# Changing a nanobody against a Daphnia ubiquitin-like protease domain

The target is a Daphnia protein containing a ubiquitin-like protease family domain.

Target sequence: MSDNEIVLNYHNSLLRKSDVDLLRNPHWLNDRLIGFWFEYLENSLLDESVCLVCPEVSQFIKLGELSETSAFVDPLNLHSRSLVLLPVNDSVLLDHPGGSHWSLLVYDCFAKKYYHFDSLIGSNLNHAKKIAYNLNLSNKIVEVRCTQQQNSFDCGVFVCCNAENVMKHCSVNKGELKSVSPLSIDVFKNQRNHMLQVISTLSCNC

Starting nanobody, numbered sequentially like the target: EVQLVESGGGVVQPGGSLRLSCVASRIPYDMKIVAWYRQTPGNQRDWLATIIGGNHIGYADSVKGRFTVSRDNAKNTVYLQMNSLRPEDTALYYCRDYLRDYWGQGTLVTVSS

Co-folded model of the target and the binder:
Amino acid sequence: MSDNEIVLNYHNSLLRKSDVDLLRNPHWLNDRLIGFWFEYLENSLLDESVCLVCPEVSQFIKLGELSETSAFVDPLNLHSRSLVLLPVNDSVLLDHPGGSHWSLLVYDCFAKKYYHFDSLIGSNLNHAKKIAYNLNLSNKIVEVRCTQQQNSFDCGVFVCCNAENVMKHCSVNKGELKSVSPLSIDVFKNQRNHMLQVISTLSCNC
Amino acid sequence: EVQLVESGGGVVQPGGSLRLSCVASRIPYDMKIVAWYRQTPGNQRDWLATIIGGNHIGYADSVKGRFTVSRDNAKNTVYLQMNSLRPEDTALYYCRDYLRDYWGQGTLVTVSS
Repeated sequence: MSDNEIVLNYHNSLLRKSDVDLLRNPHWLNDRLIGFWFEYLENSLLDESVCLVCPEVSQFIKLGELSETSAFVDPLNLHSRSLVLLPVNDSVLLDHPGGSHWSLLVYDCFAKKYYHFDSLIGSNLNHAKKIAYNLNLSNKIVEVRCTQQQNSFDCGVFVCCNAENVMKHCSVNKGELKSVSPLSIDVFKNQRNHMLQVISTLSCNC
Repeated sequence: EVQLVESGGGVVQPGGSLRLSCVASRIPYDMKIVAWYRQTPGNQRDWLATIIGGNHIGYADSVKGRFTVSRDNAKNTVYLQMNSLRPEDTALYYCRDYLRDYWGQGTLVTVSS
């Protein structure tokens, strides 16, 4: 199977062999894998009050001209949501290709606060602040005490796991995210295989 | 080095249609966020539309309803379909990879009888 061969065409997400291969250690997950997982979670849980923003839209909210970004923020209908989950990448406009770190920004519409899950705590805070500033929903960002990555390449895995955990917490508790329990390290160690299994199942059903 | 290549420009009568294409010179190369602009001599570039991923599209009010952006993910190509063209649509049209700030050379669209 060549690197460019399509492995999965899932709604708005297209994964090639080169994308799926990044699920094997020690590779960094890219925006296509994170975007696929967010779309999969959104479709699997069928809760319209939860908005999972794809990485590219999150980057455009961070980097785009405010007059242009309103065309993309308004349709998200953020005032009617209970949660908004945004992947955060550390890449910048104009001076460098690609980012080196992923984190998760969550807006809790009930609490009117952001919760930032960064597996290298503090690394993406300024990027998360820029997204929050451009969304103009709240200026309150809490850095969550979450499980920290133990290697250089799993930050995208942490984003995927934390996103799912947040969604499960809110479906059960309907409360503020301040009490979300940290996931055990074993959850993060198993995530890559879990995603591979889901991709395999979905490609067979096509 | 990746270059963006616009194509599809030309001369068309008022009321006509054209489809512009934007493609990267190298594959694999994902244009995650692609914006279209146009420019007339002596003026700043006007933003027309942006496509994010496959389905997230925003339009400037001046072209909404007449212009449509689409994307072929398998070909990594972005299209600008321009319908009901008017003389004031005459301009040099550019595509831009927003995250890397790469621009094409532009393709000229002339709307005249």

All structures and binding changes here are computed predictions, not observations.

## Trial 1: G58V+D101L

The binder's G58 (CDR2) grazes target A71 and F72, and its D101 (CDR3) rests on target L94. Does G58V+D101L make the association less stable?

Prediction: Yes, less stable. No reliable pose emerges, so the cause is unclear. The starting design remains the parent sequence, the best so far, on which each trial builds.

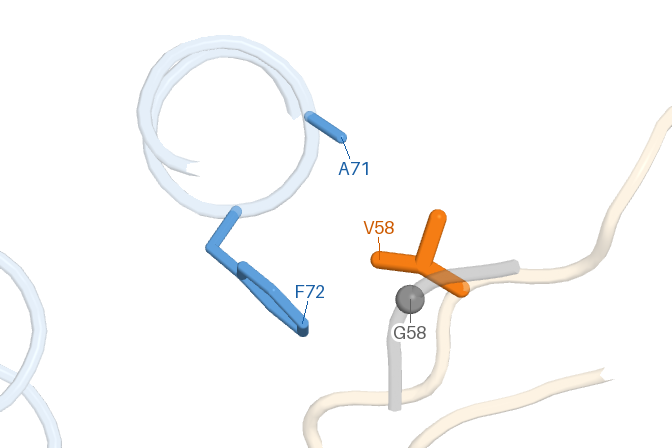
G58V near target A71 and F72, with the old side chain gray, the new orange and target residues blue. Each close-up shows one of several predicted models, with close polar atoms joined by dashes; the text counts only contacts that most of the models share.

## Trial 2: T50Y+I52W

In CDR2, T50 and I52 lie against target F60 and F72, with I52 also meeting target E56 and V57. How would T50Y+I52W fare against the parent sequence?

Prediction: Likely far worse, with no dependable pose. Two large rings may overcrowd this helical surface.

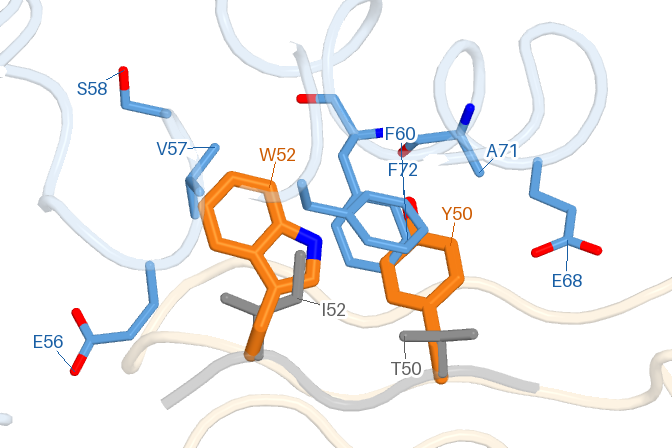
T50Y+I52W with target E56, V57, F60 and F72.

## Trial 3: D30H+L99K

D30 (CDR1) forms a salt bridge with target R32, while L99 (CDR3) brushes target Q59, L63, L93 and L94. Would D30H+L99K be worth keeping?

Prediction: Not especially; binding barely changes. In a different pose, H30 meets target L14, and K99 pairs with target E56 but approaches the positive R32. Gains and losses may cancel, and the parent sequence stays.

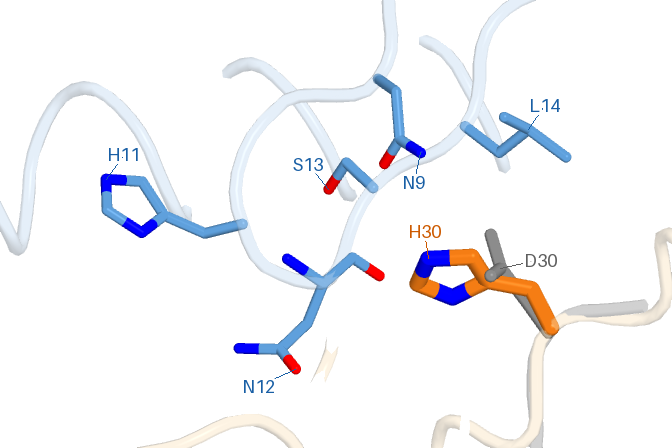
D30H near target N12, S13 and L14.

## Trial 4: K32H+D101M

The binder's K32 (CDR1) makes a salt bridge to target D31, touches E56 and sits near R32. Its D101 contacts target L94. Would we regret ordering K32H+D101M?

Prediction: Probably; binding gets much worse. Without a trustworthy pose, we can only suspect that mostly neutral histidine cannot replace lysine beside two acids.

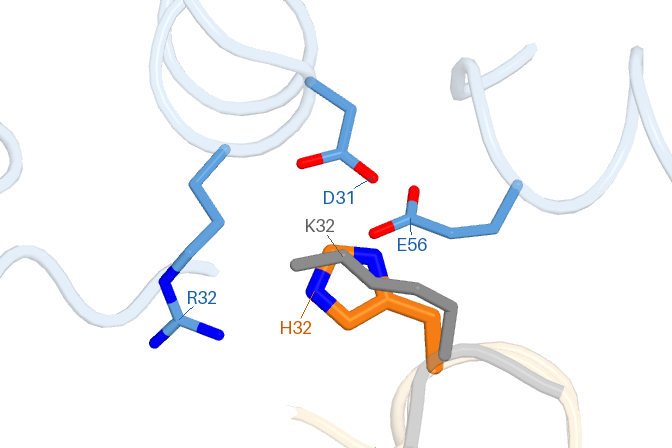
K32H with target D31, R32 and E56.

## Trial 5: K32N+T50Y+H56M

K32 pairs with target D31, T50 contacts target F60 and F72, and H56 (CDR2) leans on target V57 and F72. What happens to binding with K32N+T50Y+H56M?

Prediction: It decreases sharply, and the pose is uncertain. Losing the lysine and enlarging position 50 are again plausible causes, though neither is isolated.

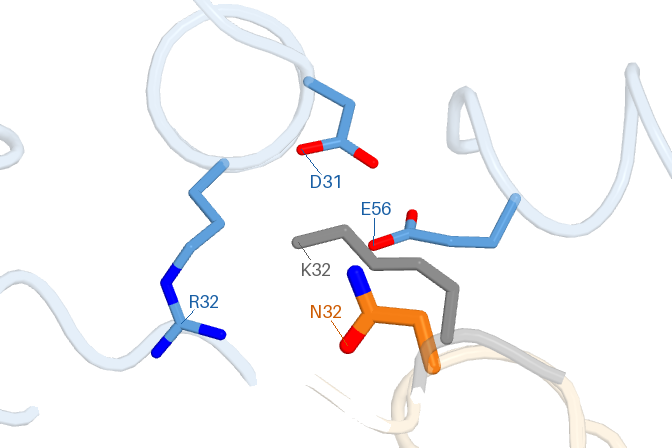
K32N with target D31, R32 and E56.

## Trial 6: I52A+H56Y

I52 covers target E56, V57, F60 and F72, and H56 shares V57 and F72 with it. Would I52A+H56Y be preferred over the parent sequence?

Prediction: Yes, it binds far better and becomes the parent sequence. The pose shifts, and A52 only skims target E56 and V57. Y56 lies against target V57, F72, P75 and L76 and hydrogen-bonds to the F72 backbone.

The backbones of binder G53 and G54 gain hydrogen bonds to target E56 and N12, respectively. Binder I33 reaches target F72 as T50 leaves it, and binder N55 loses its packing against target N12. Shrinking position 52 may let the loop settle while tyrosine fills the hydrophobic patch, but their contributions cannot be separated.

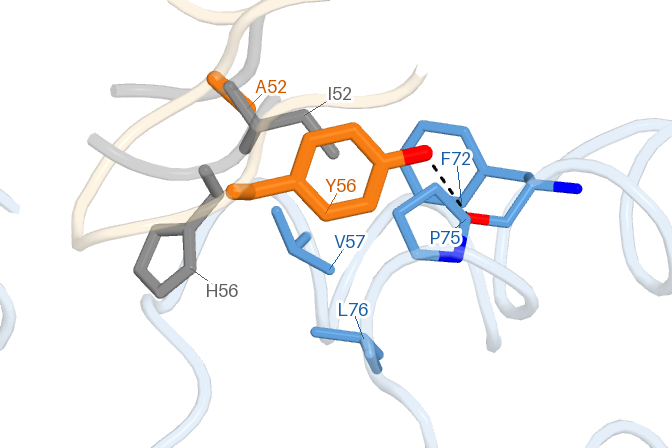
I52A+H56Y with target V57, F72, P75 and L76.

## Trial 7: D30W+I33A+R100K

D30 pairs with target R32, I33 (CDR1) contacts target E56 and F72, and R100 (CDR3) lies along target D95. Does D30W+I33A+R100K destabilize the association?

Prediction: Yes, greatly. W30 rests on target R32 with no salt bridge, A33 loses target F72, and K100 hardly reaches target D95. Contacts gained elsewhere apparently cannot repay these losses.

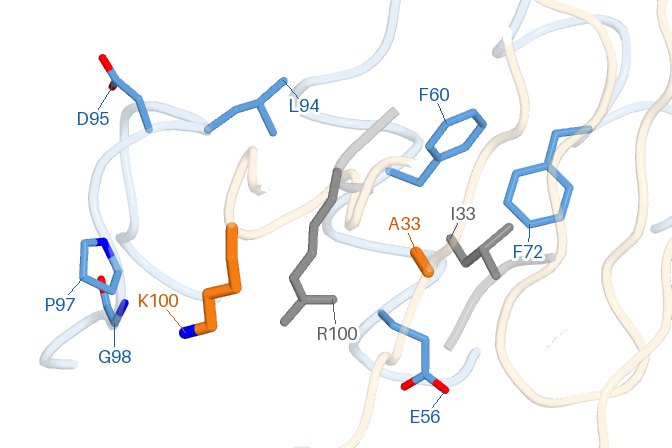
I33A+R100K with target E56, F72 and D95.

## Trial 8: G54I+Y56F+Y98L

G54 (CDR2) and Y56 hydrogen-bond to target N12 and F72, respectively, and Y98 (CDR3) sits against target F60 and F72. How would G54I+Y56F+Y98L compare with the parent sequence?

Prediction: Likely far worse. Both hydrogen bonds vanish, as does the one from binder G53. I54 puts a nonpolar group against target N12, E39 and E42, probably a poor match. F56 loses target P75 while gaining V53, and L98 keeps only target F60.

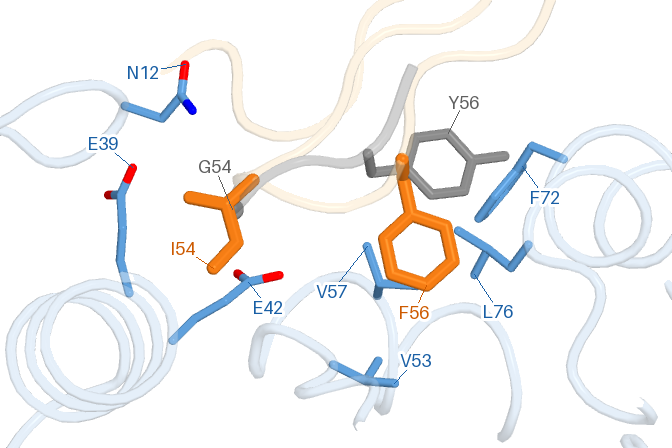
G54I+Y56F with target N12, E39, E42 and F72.

## Trial 9: P28V+D30R+L99I

P28 (CDR1) has no steady target contact, D30 pairs with target R32, and L99 lightly touches target E56, F60, L94 and D95. Would P28V+D30R+L99I be worth adopting?

Prediction: Yes, binding improves, and this becomes the parent sequence. V28 still makes no steady contact. I99 settles against target L94 and D95, and binder R100 gains a salt bridge to D95. This firmer hold on the target loop may outweigh the charge penalty of R30 lying against target R32.

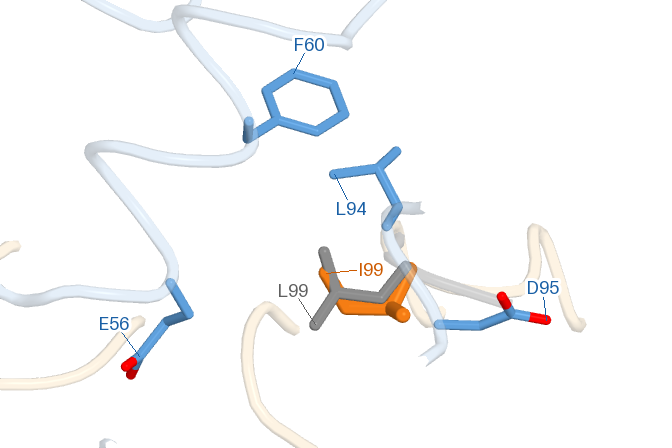
L99I with target E56, F60, L94 and D95.

## Trial 10: G54D+I99E

The G54 backbone bonds to target N12, and I99 rests on target L94 and D95. Is G54D+I99E an order we would regret?

Prediction: Probably; binding gets much worse. The pose shifts, D54 loses the hydrogen bond, and binder I33 leaves target F60. E99 finds a salt bridge with target R32 but also approaches the acidic D31 and E56, which likely repel it.

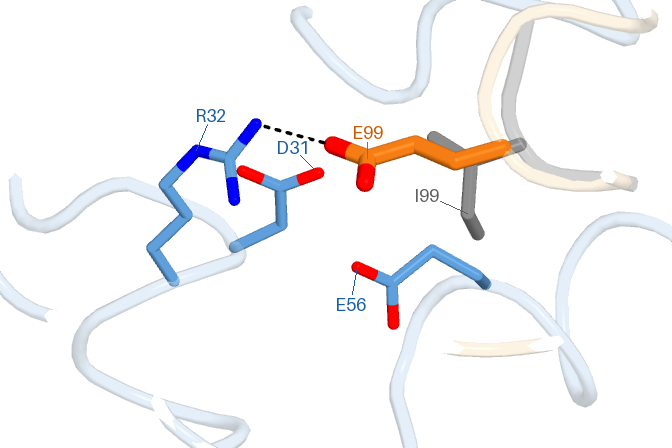
I99E with target D31, R32 and E56.

## Trial 11: R30A+Y56F

R30 lies against target R32, and Y56 both covers the hydrophobic patch and bonds to the target's F72 backbone. What does R30A+Y56F do to binding?

Prediction: Binding decreases. A30 has no steady contact. F56 retains target V57, F72, P75 and L76 but lacks the hydrogen bond. The tyrosine hydroxyl therefore seems useful, although losing the arginine's packing could also explain the decline.

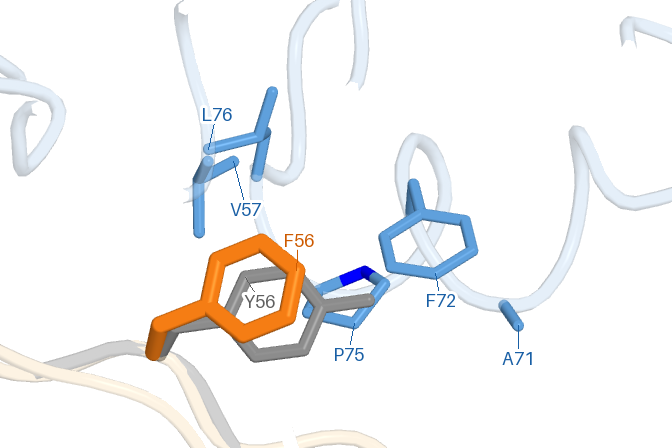
Y56F with target V57, F72, P75 and L76.

## Trial 12: I57K+Y98V+I99E

I57 (CDR2) grazes target P75, Y98 contacts target F60 and F72, and I99 contacts target L94 and D95. Would I57K+Y98V+I99E engage the target better?

Prediction: No, the parent sequence binds far better. K57 remains peripheral, and V98 still meets both phenylalanines, with a smaller side chain. E99 only skims target E56, L94 and D95, suggesting that an acid is unwelcome among these carboxylates.

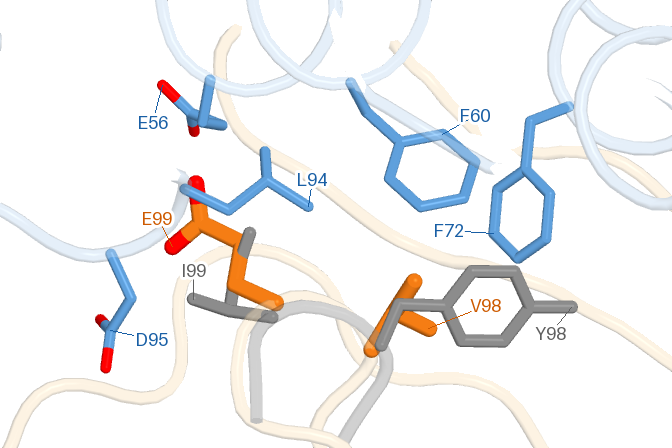
Y98V+I99E with target F60, F72, L94 and D95.

## Trial 13: A52G+I57M+Y98T

A52 brushes target E56 and V57, I57 brushes target P75, and Y98 spans target F60 and F72. Does A52G+I57M+Y98T make the association less stable?

Prediction: Yes, less stable. G52 and M57 make only glancing contacts, and T98 keeps target F72 but loses F60. Binder I33, W47 and T50 add contacts, which perhaps only partly replace the aromatic ring.

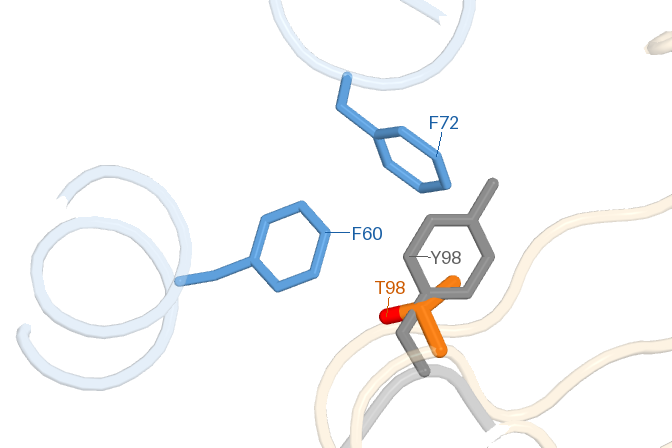
Y98T with target F60 and F72.

## Trial 14: I57F+G58W+Y98W

I57 and G58 sit just within reach of target P75, while Y98 lies on target F60 and F72. How would the binder fare with I57F+G58W+Y98W?

Prediction: Likely far worse than the parent sequence. No convincing pose forms; three enlarged side chains may simply not fit.

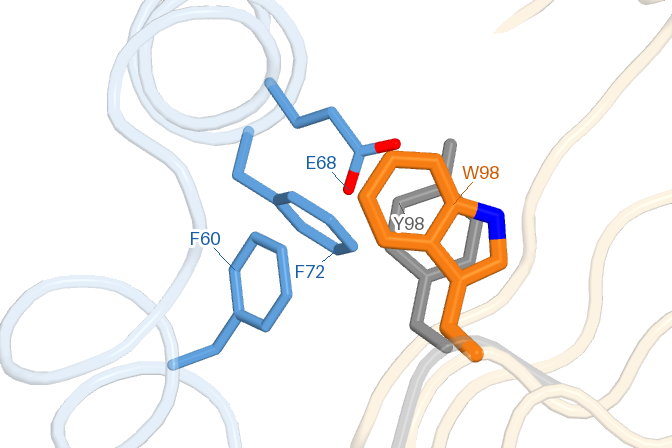
Y98W with target F60, E68 and F72.

## Trial 15: I51D+G53K+Y56T

In CDR2, I51 has no steady target contact, G53 bonds to target E56 through its backbone, and Y56 covers target V57, F72, P75 and L76. Would I51D+G53K+Y56T be worth keeping?

Prediction: No, binding declines steeply, with no reliable pose. Threonine is probably too short to cover the patch, and the other changes could distort the loop.

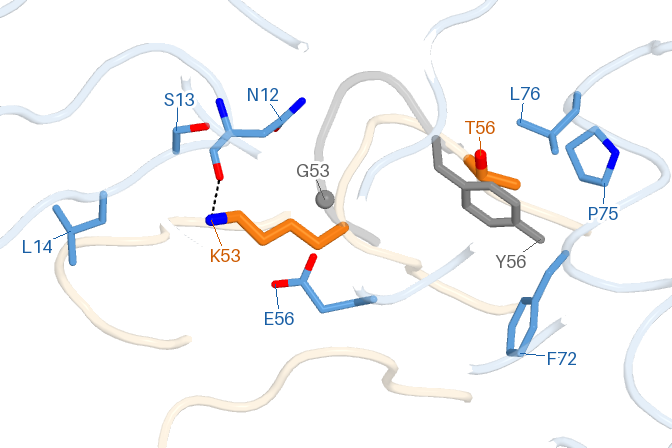
G53K+Y56T with target E56, F72, P75 and L76.

## Trial 16: I33T+R96G+I99R

I33 contacts target E56, F60 and F72, R96 (CDR3) forms a salt bridge with target E68, and I99 meets target L94 and D95. Would we regret I33T+R96G+I99R?

Prediction: Probably; binding gets much worse, and the pose is unresolved. Glycine cannot form the salt bridge, and both isoleucines turn polar, so several causes are possible.

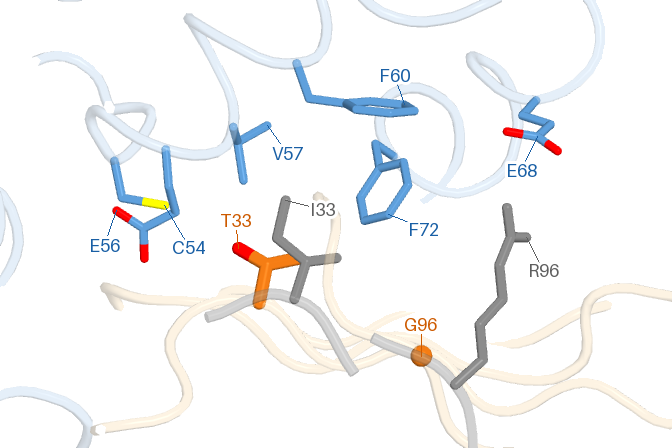
I33T+R96G with target F60, E68 and F72.

## Trial 17: I33T+Y98K+R100F

I33 and Y98 both lie against target F60 and F72, and R100 pairs with target D95. What happens to binding with I33T+Y98K+R100F?

Prediction: It falls sharply, without a dependable pose. Polar groups likely suit the phenylalanines poorly, and F100 has no charge to offer target D95.

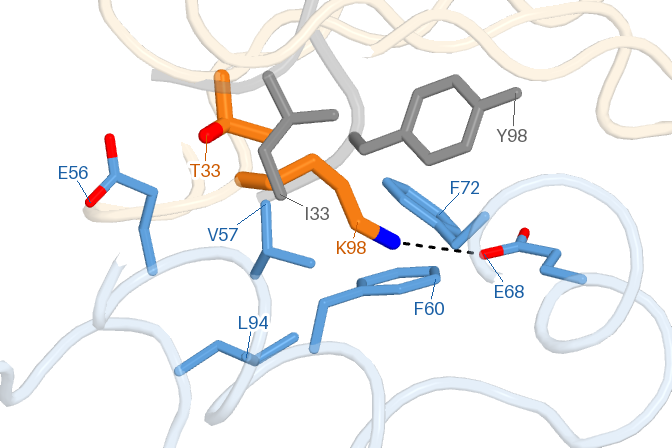
I33T+Y98K with target V57, F60 and F72.

## What this target wants from a binder

The best design comes from trial 9. It carries P28V+D30R+I52A+H56Y+L99I and is predicted to bind far better than the start, with a confidently modelled interface.

Final sequence: EVQLVESGGGVVQPGGSLRLSCVASRIVYRMKIVAWYRQTPGNQRDWLATIAGGNYIGYADSVKGRFTVSRDNAKNTVYLQMNSLRPEDTALYYCRDYIRDYWGQGTLVTVSS

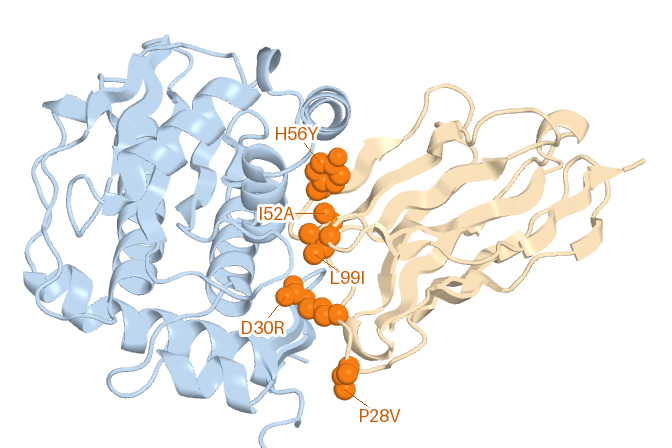
The final complex, target pale blue and binder pale orange, with changed side chains as orange spheres.

The predictions favor covering the target's hydrophobic helical surface: binder I33 and Y98 on F60 and F72, and binder Y56 on V57, F72, P75 and L76, with its hydroxyl available for a hydrogen bond. They favor a compact CDR2, with alanine at 52 and glycines at 53 and 54 bonding through their backbones.

Around this core, binder K32, R96 and R100 supply positive partners for target D31, E68 and D95, while binder I99 rests on the target's L94–D95 loop. Binder N55 hydrogen-bonds to target E42 and N43, and framework N73 to the target's N12 backbone.

The predictions disfavor large rings at binder positions 50 and 52, an acid at 99, and replacing K32, I33, G54, Y56 or Y98. Because every trial combines changes, these preferences are inferences from groups of changes.